Biochemist: The starting design is a 75-residue minibinder against coproporphyrinogen III oxidase.

Target sequence: MALQHEFVFVSNEKKGLDFIGIDWIELCFLYKEEATIDECVVLSDELIVYLLDFTHWIPTYYPAKRAEGFGIHYYGITKIEQQGAVIAEQLLCSLVNMFSLAPETIELTGQFQWGNDNNTDGEYERYVFDRDKLCQDLNSFIRLLCRVKNGEGYILHYGI

Starting binder: SKKAEKKLKAIAQDILKRIYMEFEGMSEKEAEEAVGNLSADELLEILKENADYMSLQEIKELLEAAKEYKKEKAQ

Backbone model:
Amino acid sequence: MALQHEFVFVSNEKKGLDFIGIDWIELCFLYKEEATIDECVVLSDELIVYLLDFTHWIPTYYPAKRAEGFGIHYYGITKIEQQGAVIAEQLLCSLVNMFSLAPETIELTGQFQWGNDNNTDGEYERYVFDRDKLCQDLNSFIRLLCRVKNGEGYILHYGI
Amino acid sequence: SKKAEKKLKAIAQDILKRIYMEFEGMSEKEAEEAVGNLSADELLEILKENADYMSLQEIKELLEAAKEYKKEKAQ
């Protein structure tokens, strides 16, 4: 199976776990393990790569660097807080509207890749999505973002 | 015994070497020399601040080894 990105909603009510001396990384893995189906959205790596530039419009926090920034990282862990959720929700709503116009099978052209067996031959990557499944997943993400917008918690993005 | 420390260093050195080669432009030889001079504690500190360049599998392996190292060091 292809690589995937996970987005986990963490309720503000879980603050108590911070008091048992767990490192921030270990805490993030605990939250991932404890997440219910309704608290987690999984998106394919192909989708994230195709949309990566747009994620740079979203204010985020980087726990490893203890710094605010923009966008999700391909690796590691990124945090989407209330301010970022406002932008992210609007972005994802727009994407759902856009993708809903597509045929049932969405074919996107990805990055050009040079072939190893030939001197100059290469081909573009092709990403194929089921439209209804893609929109379903994005709507699930929007539901989590709405909870963050309402001050109920934040979202952790787990890279590959 | 230093079994846990040796395992942690091996895992951490491999990860940091990859980061230096992929993101800092080091040759394999330069990266090997840079990571070889670091203690287990130094490697852990650097990698925690560079988790943005680590896969989830690498992070899990590092954390597991770090837990065993901390237990060994406390005894």

How does it sit?

Structural biologist: Every structure and outcome here is computed, not measured. The binder's fourth helix lays Leu56, Ile59, Leu63 and Lys67 against the target's Ile25, Glu26, Phe29 and Tyr158. Binder Met54 and Leu56 form backbone hydrogen bonds with target Gly76 and Ile160, respectively. Nearby, binder Ser55 touches target Tyr75, and binder Asp52 hydrogen-bonds to target His73.

Biochemist: What does K48N+E49Y do to the binder's third helix?

Structural biologist: Lys48 only grazes target Trp24 and Ala64, and Glu49 target Ala64 and Lys65. The variant scores above the start and becomes the running best. Asn48 hydrogen-bonds to the target's Trp24 and Gly21 backbone, while Tyr49 rests against target Lys65 and bonds to it through its own backbone. Binder Lys70 also gains a salt bridge to target Asp23. Closer contacts probably help, though neither mutation is isolated.

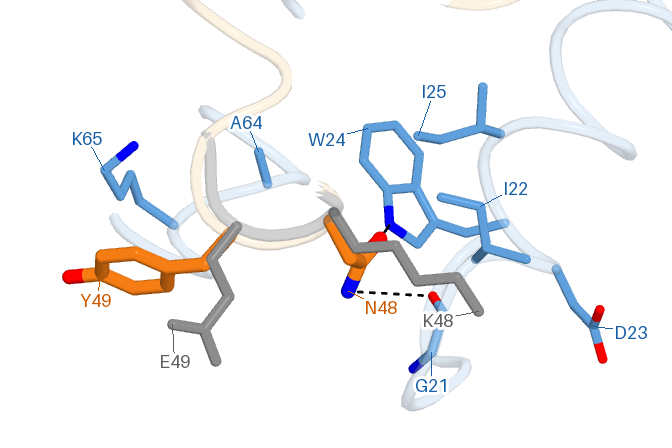
K48N+E49Y near target Gly21, Trp24 and Lys65, with old side chains gray, new ones orange and target residues blue. In every panel, a dashed line is a polar contact in that particular model; the text counts only contacts that most of the models share.

Biochemist: And D52Q+M54Q+K70Q?

Structural biologist: Asp52 and Lys70 form salt bridges with target Lys65 and Asp23, and Met54 has its backbone bond to target Gly76. The predicted loss is large, with no reliable placement of the binder. Glutamine is neutral, so removing both charge pairs is a plausible cause.

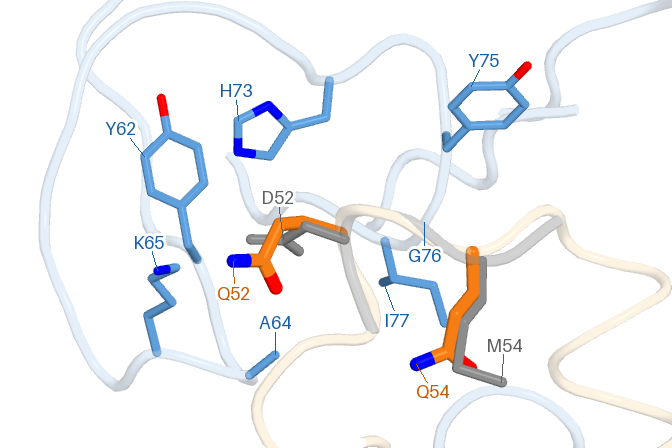
D52Q and M54Q beside target Lys65, His73 and Gly76.

Biochemist: What about M54F+L56I+I59N?

Structural biologist: Met54 holds the loop to target Gly76, while Leu56 and Ile59, early in the fourth helix, share target Phe29. This scores far below the running best, and its position is uncertain. A polar asparagine likely suits that hydrophobic patch poorly, and isoleucine's branching near the backbone may not fit at 56.

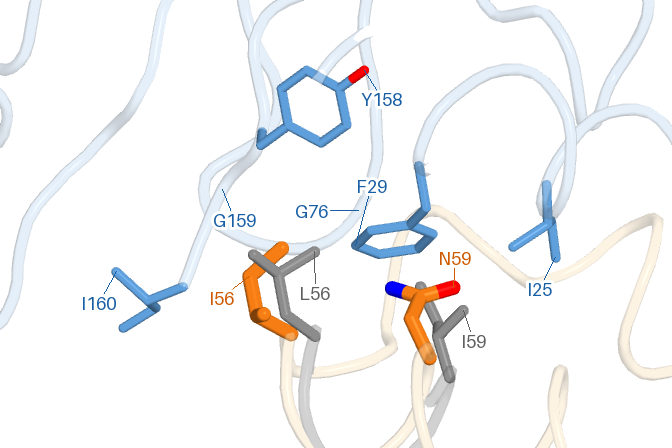
L56I and I59N with target Ile25, Phe29 and Tyr158.

Biochemist: How does D52G+L56F fare?

Structural biologist: Asp52 meets target Lys65 and His73; Leu56 nestles among target Phe29, Tyr158, Gly159 and Ile160. There is a large predicted loss and no dependable binding arrangement. Glycine removes the salt bridge and tends to loosen helices, while phenylalanine may crowd the leucine's niche.

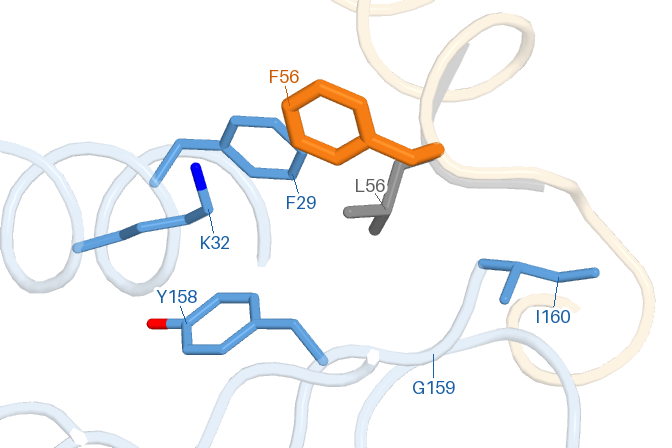
L56F, overlaid on the earlier design's pose, near target Phe29, Tyr158 and Ile160.

Biochemist: Take Y49F+L63E.

Structural biologist: Tyr49 leans on target Lys65, and Leu63 covers target Ile22, Ile25 and Glu26. The pair scores far below the running best, without a trustworthy docking. Phenylalanine lacks only a hydroxyl, whereas glutamate brings negative charge to two isoleucines and another acid, so I suspect L63E more.

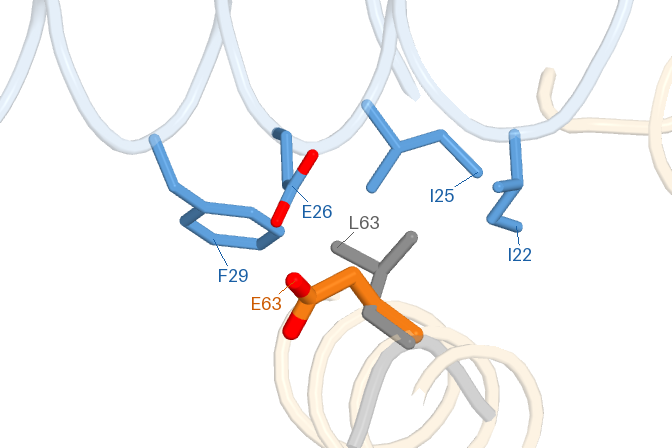
L63E facing target Ile22, Ile25 and Glu26.

Biochemist: What happens with K67E+K70R, farther along the fourth helix?

Structural biologist: Lys67 has no lasting target contact at this point, and Lys70 pairs with target Asp23. The result is a large predicted loss, leaving the binder's placement unresolved. Arginine keeps the positive charge, but Glu67 could be repelled by target Glu26.

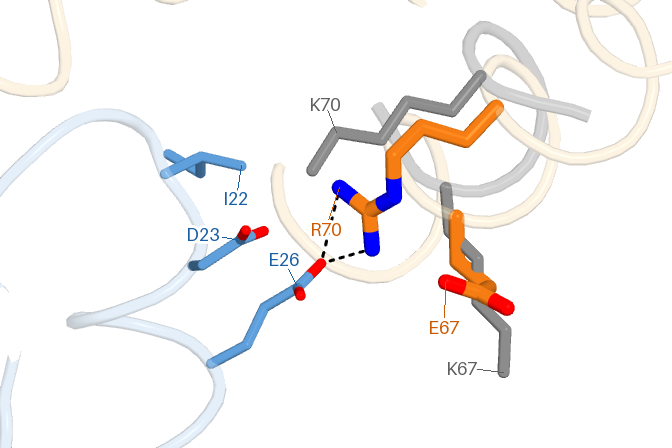
K67E+K70R near target Asp23 and Glu26.

Biochemist: And L56H+L63W?

Structural biologist: Leu56 sits by target Phe29 and Tyr158, and Leu63 by target Ile22, Ile25 and Glu26. The variant falls far below the running best, and no convincing complex emerges. Histidine adds polarity and tryptophan adds bulk; either could disturb the helix's fit.

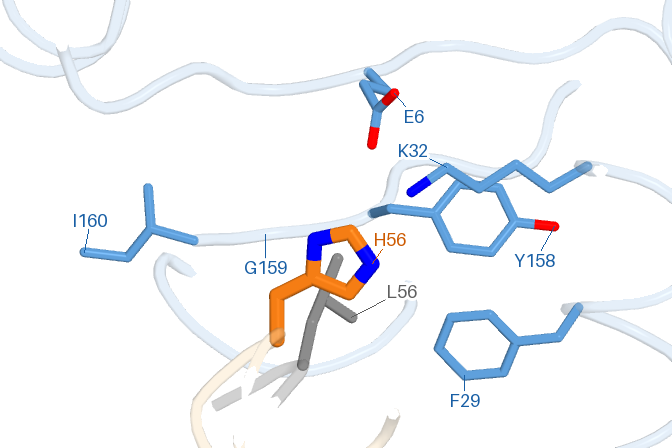
L56H among target Phe29, Tyr158 and Ile160.

Biochemist: What does Y49F+M54D give?

Structural biologist: Tyr49 contacts target Lys65, and Met54 bonds to target Gly76. It gives a large predicted loss, with no settled orientation. Aspartate could still make that backbone bond, so contacts alone don't explain this. Its charge may upset the loop, but Y49F now features in two losses and cannot be assumed harmless.

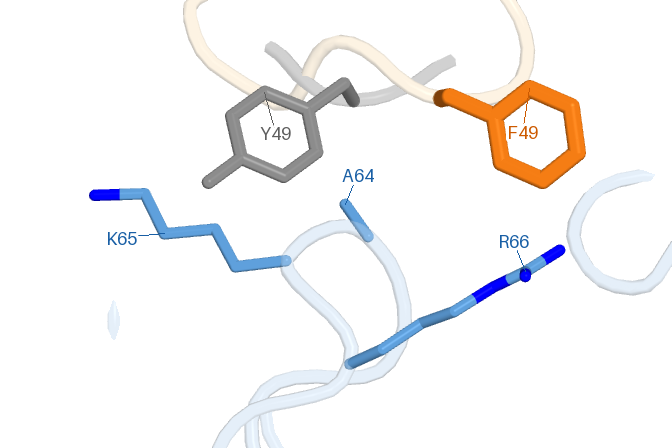
Y49F beside target Ala64, Lys65 and Arg66.

Biochemist: How about Y53F+Q57K+I59L?

Structural biologist: Tyr53 brushes target Lys65 and Tyr75, Gln57 makes no consistent target contact, and Ile59 touches target Phe29. The predicted gain is large, and all three mutations enter the running best. Leu59 reaches target Ile25 and Ile77 as well as Phe29, and binder Lys67 gains a salt bridge to target Glu26. Contacts at 53 and 57 are unchanged. Leucine may fill the hydrophobic patch better, though it is not tested alone.

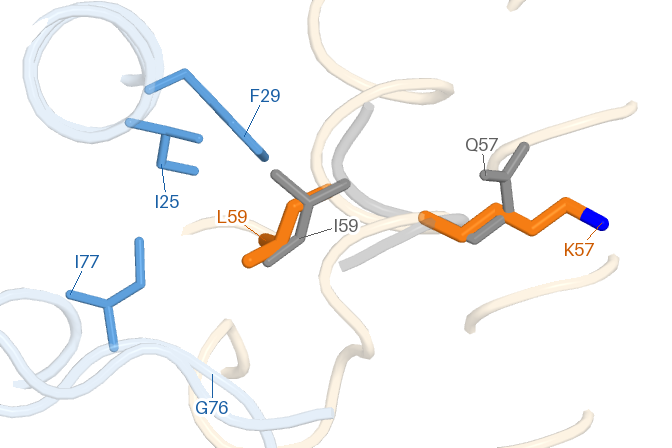
I59L and Q57K with target Ile25, Phe29 and Ile77.

Biochemist: From that design, what does N48H+L56D do?

Structural biologist: Asn48 hydrogen-bonds to target Gly21 and Trp24, and Leu56 lies against target Tyr158. This scores far below the running best, and the binder cannot be placed with confidence. Histidine may miss the amide's bonding geometry, and aspartate would put charge in a hydrophobic spot.

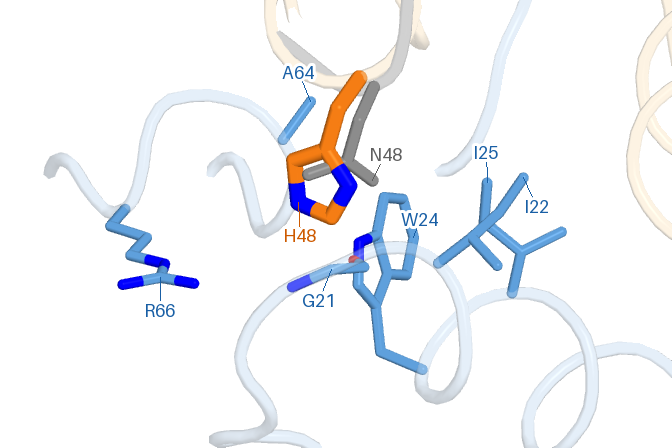
N48H, overlaid on the earlier design's pose, near target Gly21 and Trp24.

Biochemist: And D52Y+L62E?

Structural biologist: Asp52 engages target Lys65 and His73, while Leu62 covers target Ile22. A large predicted loss follows, with the docking in doubt. Tyrosine cannot form the salt bridge, and glutamate is a poor partner for isoleucine; both may contribute.

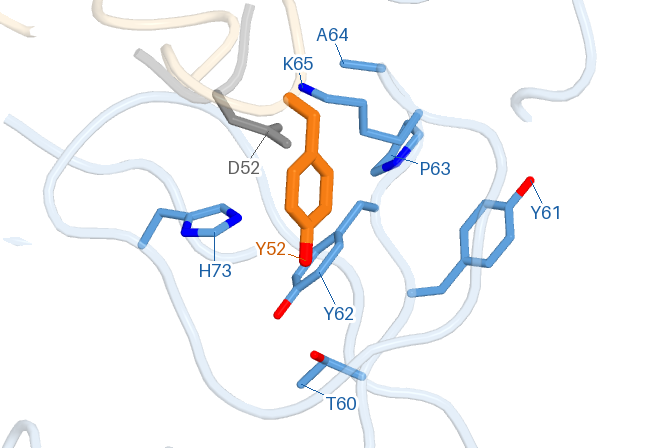
D52Y, overlaid on the earlier design's pose, near target Tyr62, Lys65 and His73.

Biochemist: What comes of F53Y+A66W?

Structural biologist: Phe53 skims target Lys65 and Tyr75, and Ala66, on the fourth helix, hardly reaches target Ile22. The variant scores above the running best and replaces it. Trp66 spreads over target Ile22 and Asp23, while the restored Tyr53 stays peripheral. Binder Asn48 loses some contact with target Gly21 but keeps its hydrogen bonds. The ring's added coverage may explain the gain, although the two mutations come together.

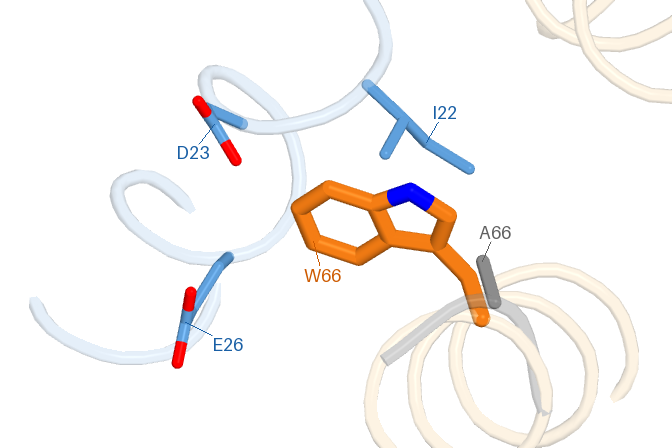
A66W beside target Ile22, Asp23 and Glu26.

Biochemist: How does Y49K+Y53D compare with that?

Structural biologist: Tyr49 rests on target Lys65, which Tyr53 only brushes. It scores far lower, with no credible placement. Lys49 would face a like charge, and losing both rings may also weaken the binder's own packing.

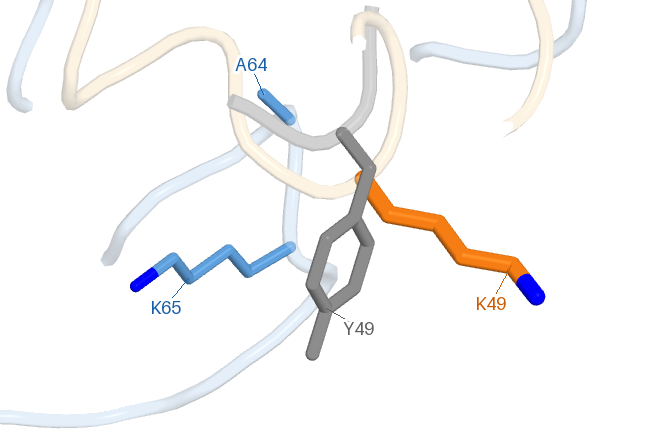
Y49K next to target Ala64 and Lys65.

Biochemist: What about D52G+Y53R?

Structural biologist: Asp52 is paired with target Lys65, and Tyr53 lies lightly against that lysine and target Tyr75. The predicted loss is large, and the arrangement is unclear. Removing an acid and adding a base beside a lysine probably turns attraction into repulsion.

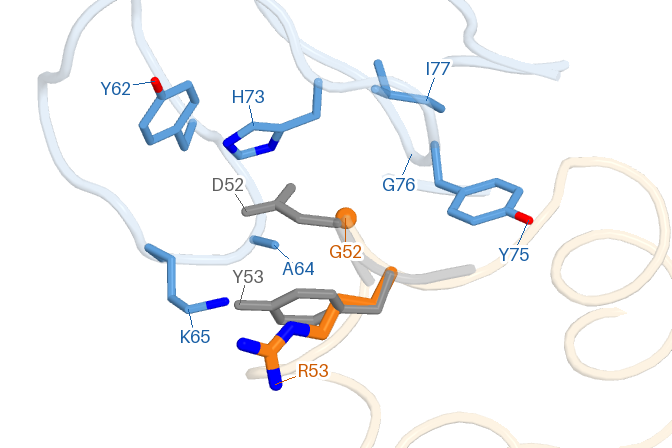
D52G+Y53R, overlaid on the earlier design's pose, near target Lys65, His73 and Tyr75.

Biochemist: And Y49D+L56Y?

Structural biologist: Tyr49 touches target Lys65, and Leu56 target Tyr158, Gly159 and Ile160. This lands far below the running best. Both backbone bonds survive, and Tyr56 adds contact with target Phe29 and a hydrogen bond to target Lys32. But Asp49 no longer rests against the lysine, and elsewhere the binder's Leu59 loses target Ile77, its Phe23 loses target Tyr75, and its Lys67 loses the salt bridge. The larger side chain at 56 may shift the helix, costing more than the new contacts supply.

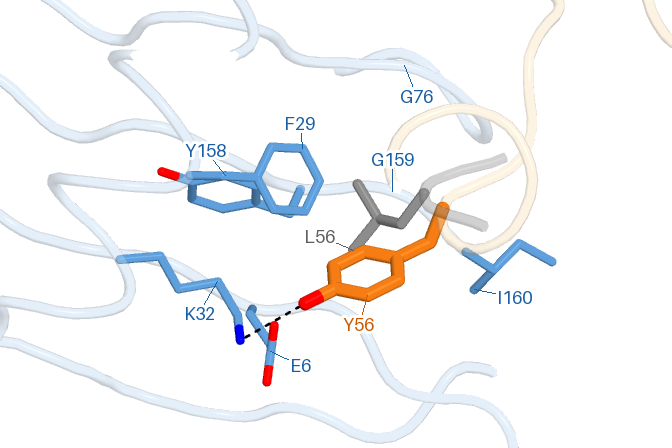
L56Y with target Phe29, Lys32, Tyr158 and Ile160.

Biochemist: What does N50T+L62A do?

Structural biologist: Asn50 has only slight contact with target Lys65, while Leu62 covers target Ile22. It brings a large predicted loss. Thr50 makes no regular target contact, Ala62 scarcely reaches the isoleucine, and binder Asn48 and Tyr49 each lose a contact. Alanine probably leaves a gap, and threonine may strain the third helix.

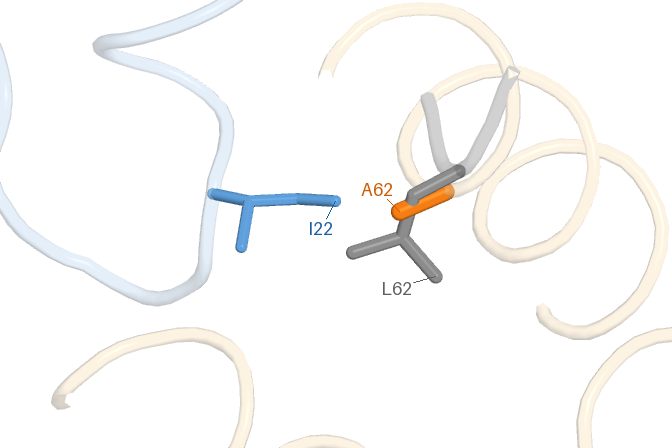
L62A opposite target Ile22.

Biochemist: How about I19V+E42Q?

Structural biologist: Ile19, in the first helix, and Glu42, in the third, make no steady contact with the target. The variant scores about level with the running best, which stays. The new residues are equally uninvolved, as might be expected of conservative mutations away from the interface.

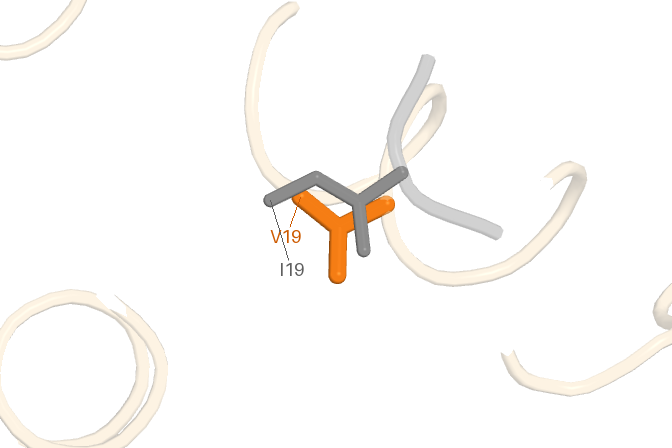
I19V, with no target residue close enough to be drawn.

Biochemist: And Y53W+L63A?

Structural biologist: Tyr53 grazes target Lys65 and Tyr75, and Leu63 lies against target Glu26. This is a plain predicted loss. Trp53 brushes only the tyrosine, and Ala63 touches target Ile25 and Glu26. Binder Leu56 trades contact with target Gly159 and Ile160 for Phe29, and binder Lys67 loses its salt bridge. The helix may settle differently around the smaller residue, though Trp53 could contribute.

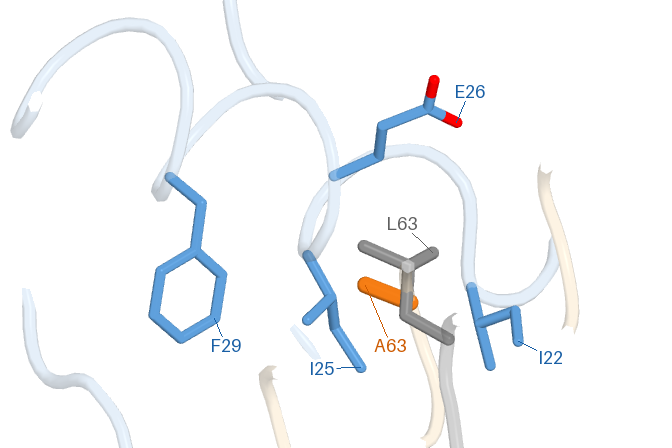
L63A near target Ile25, Glu26 and Phe29.

Biochemist: What about S55M+W66N+K67R?

Structural biologist: Ser55 touches target Tyr75, Trp66 covers target Ile22 and Asp23, and Lys67 pairs with target Glu26. The score is essentially unchanged, so the running best stands. Met55 also reaches target Ile160, Asn66 retains only the Ile22 contact, and Arg67 keeps the salt bridge. Binder Leu63 gains hydrophobic contacts too. Gains may offset losses here, so tryptophan does not look indispensable.

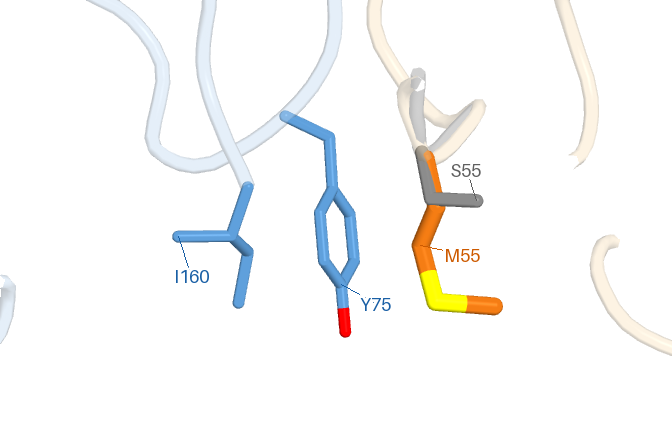
S55M beside target Tyr75 and Ile160.

Biochemist: Which design is best overall?

Structural biologist: The one carrying K48N+E49Y+Q57K+I59L+A66W. It scores far above the start, and its interface is predicted with confidence.

Final binder: SKKAEKKLKAIAQDILKRIYMEFEGMSEKEAEEAVGNLSADELLEILNYNADYMSLKELKELLEAWKEYKKEKAQ

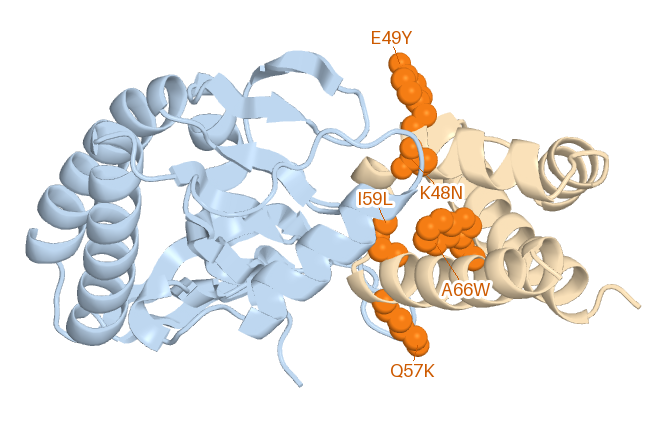
The final complex, with the target pale blue, the binder pale orange and side chains that differ from the start as orange spheres.

Biochemist: So what does this target want from a binder?

Structural biologist: The predictions favor a row of leucines: binder 56 by target Tyr158 and Ile160, 59 on target Ile25, Phe29 and Ile77, 62 on target Ile22, and 63 by target Glu26. Backbone bonds from binder 54 and 56 to target Gly76 and Ile160 hold the loop and the start of the helix.

Around that core, they favor asparagine at 48 for target Gly21 and Trp24, tyrosine at 49 and aspartate at 52 for target Lys65, and a positive residue at 67 for target Glu26. Tryptophan at 66 adds coverage, though that position and 55 appear more flexible.

They disfavor charged, polar or very differently sized replacements for the leucines, removal of Asp52, and like charges facing target Lys65 or Glu26. Every variant replacing Tyr49 or Leu56 scores far lower, even when the chemistry is similar. Since mutations always come in groups, each single-position preference remains an inference.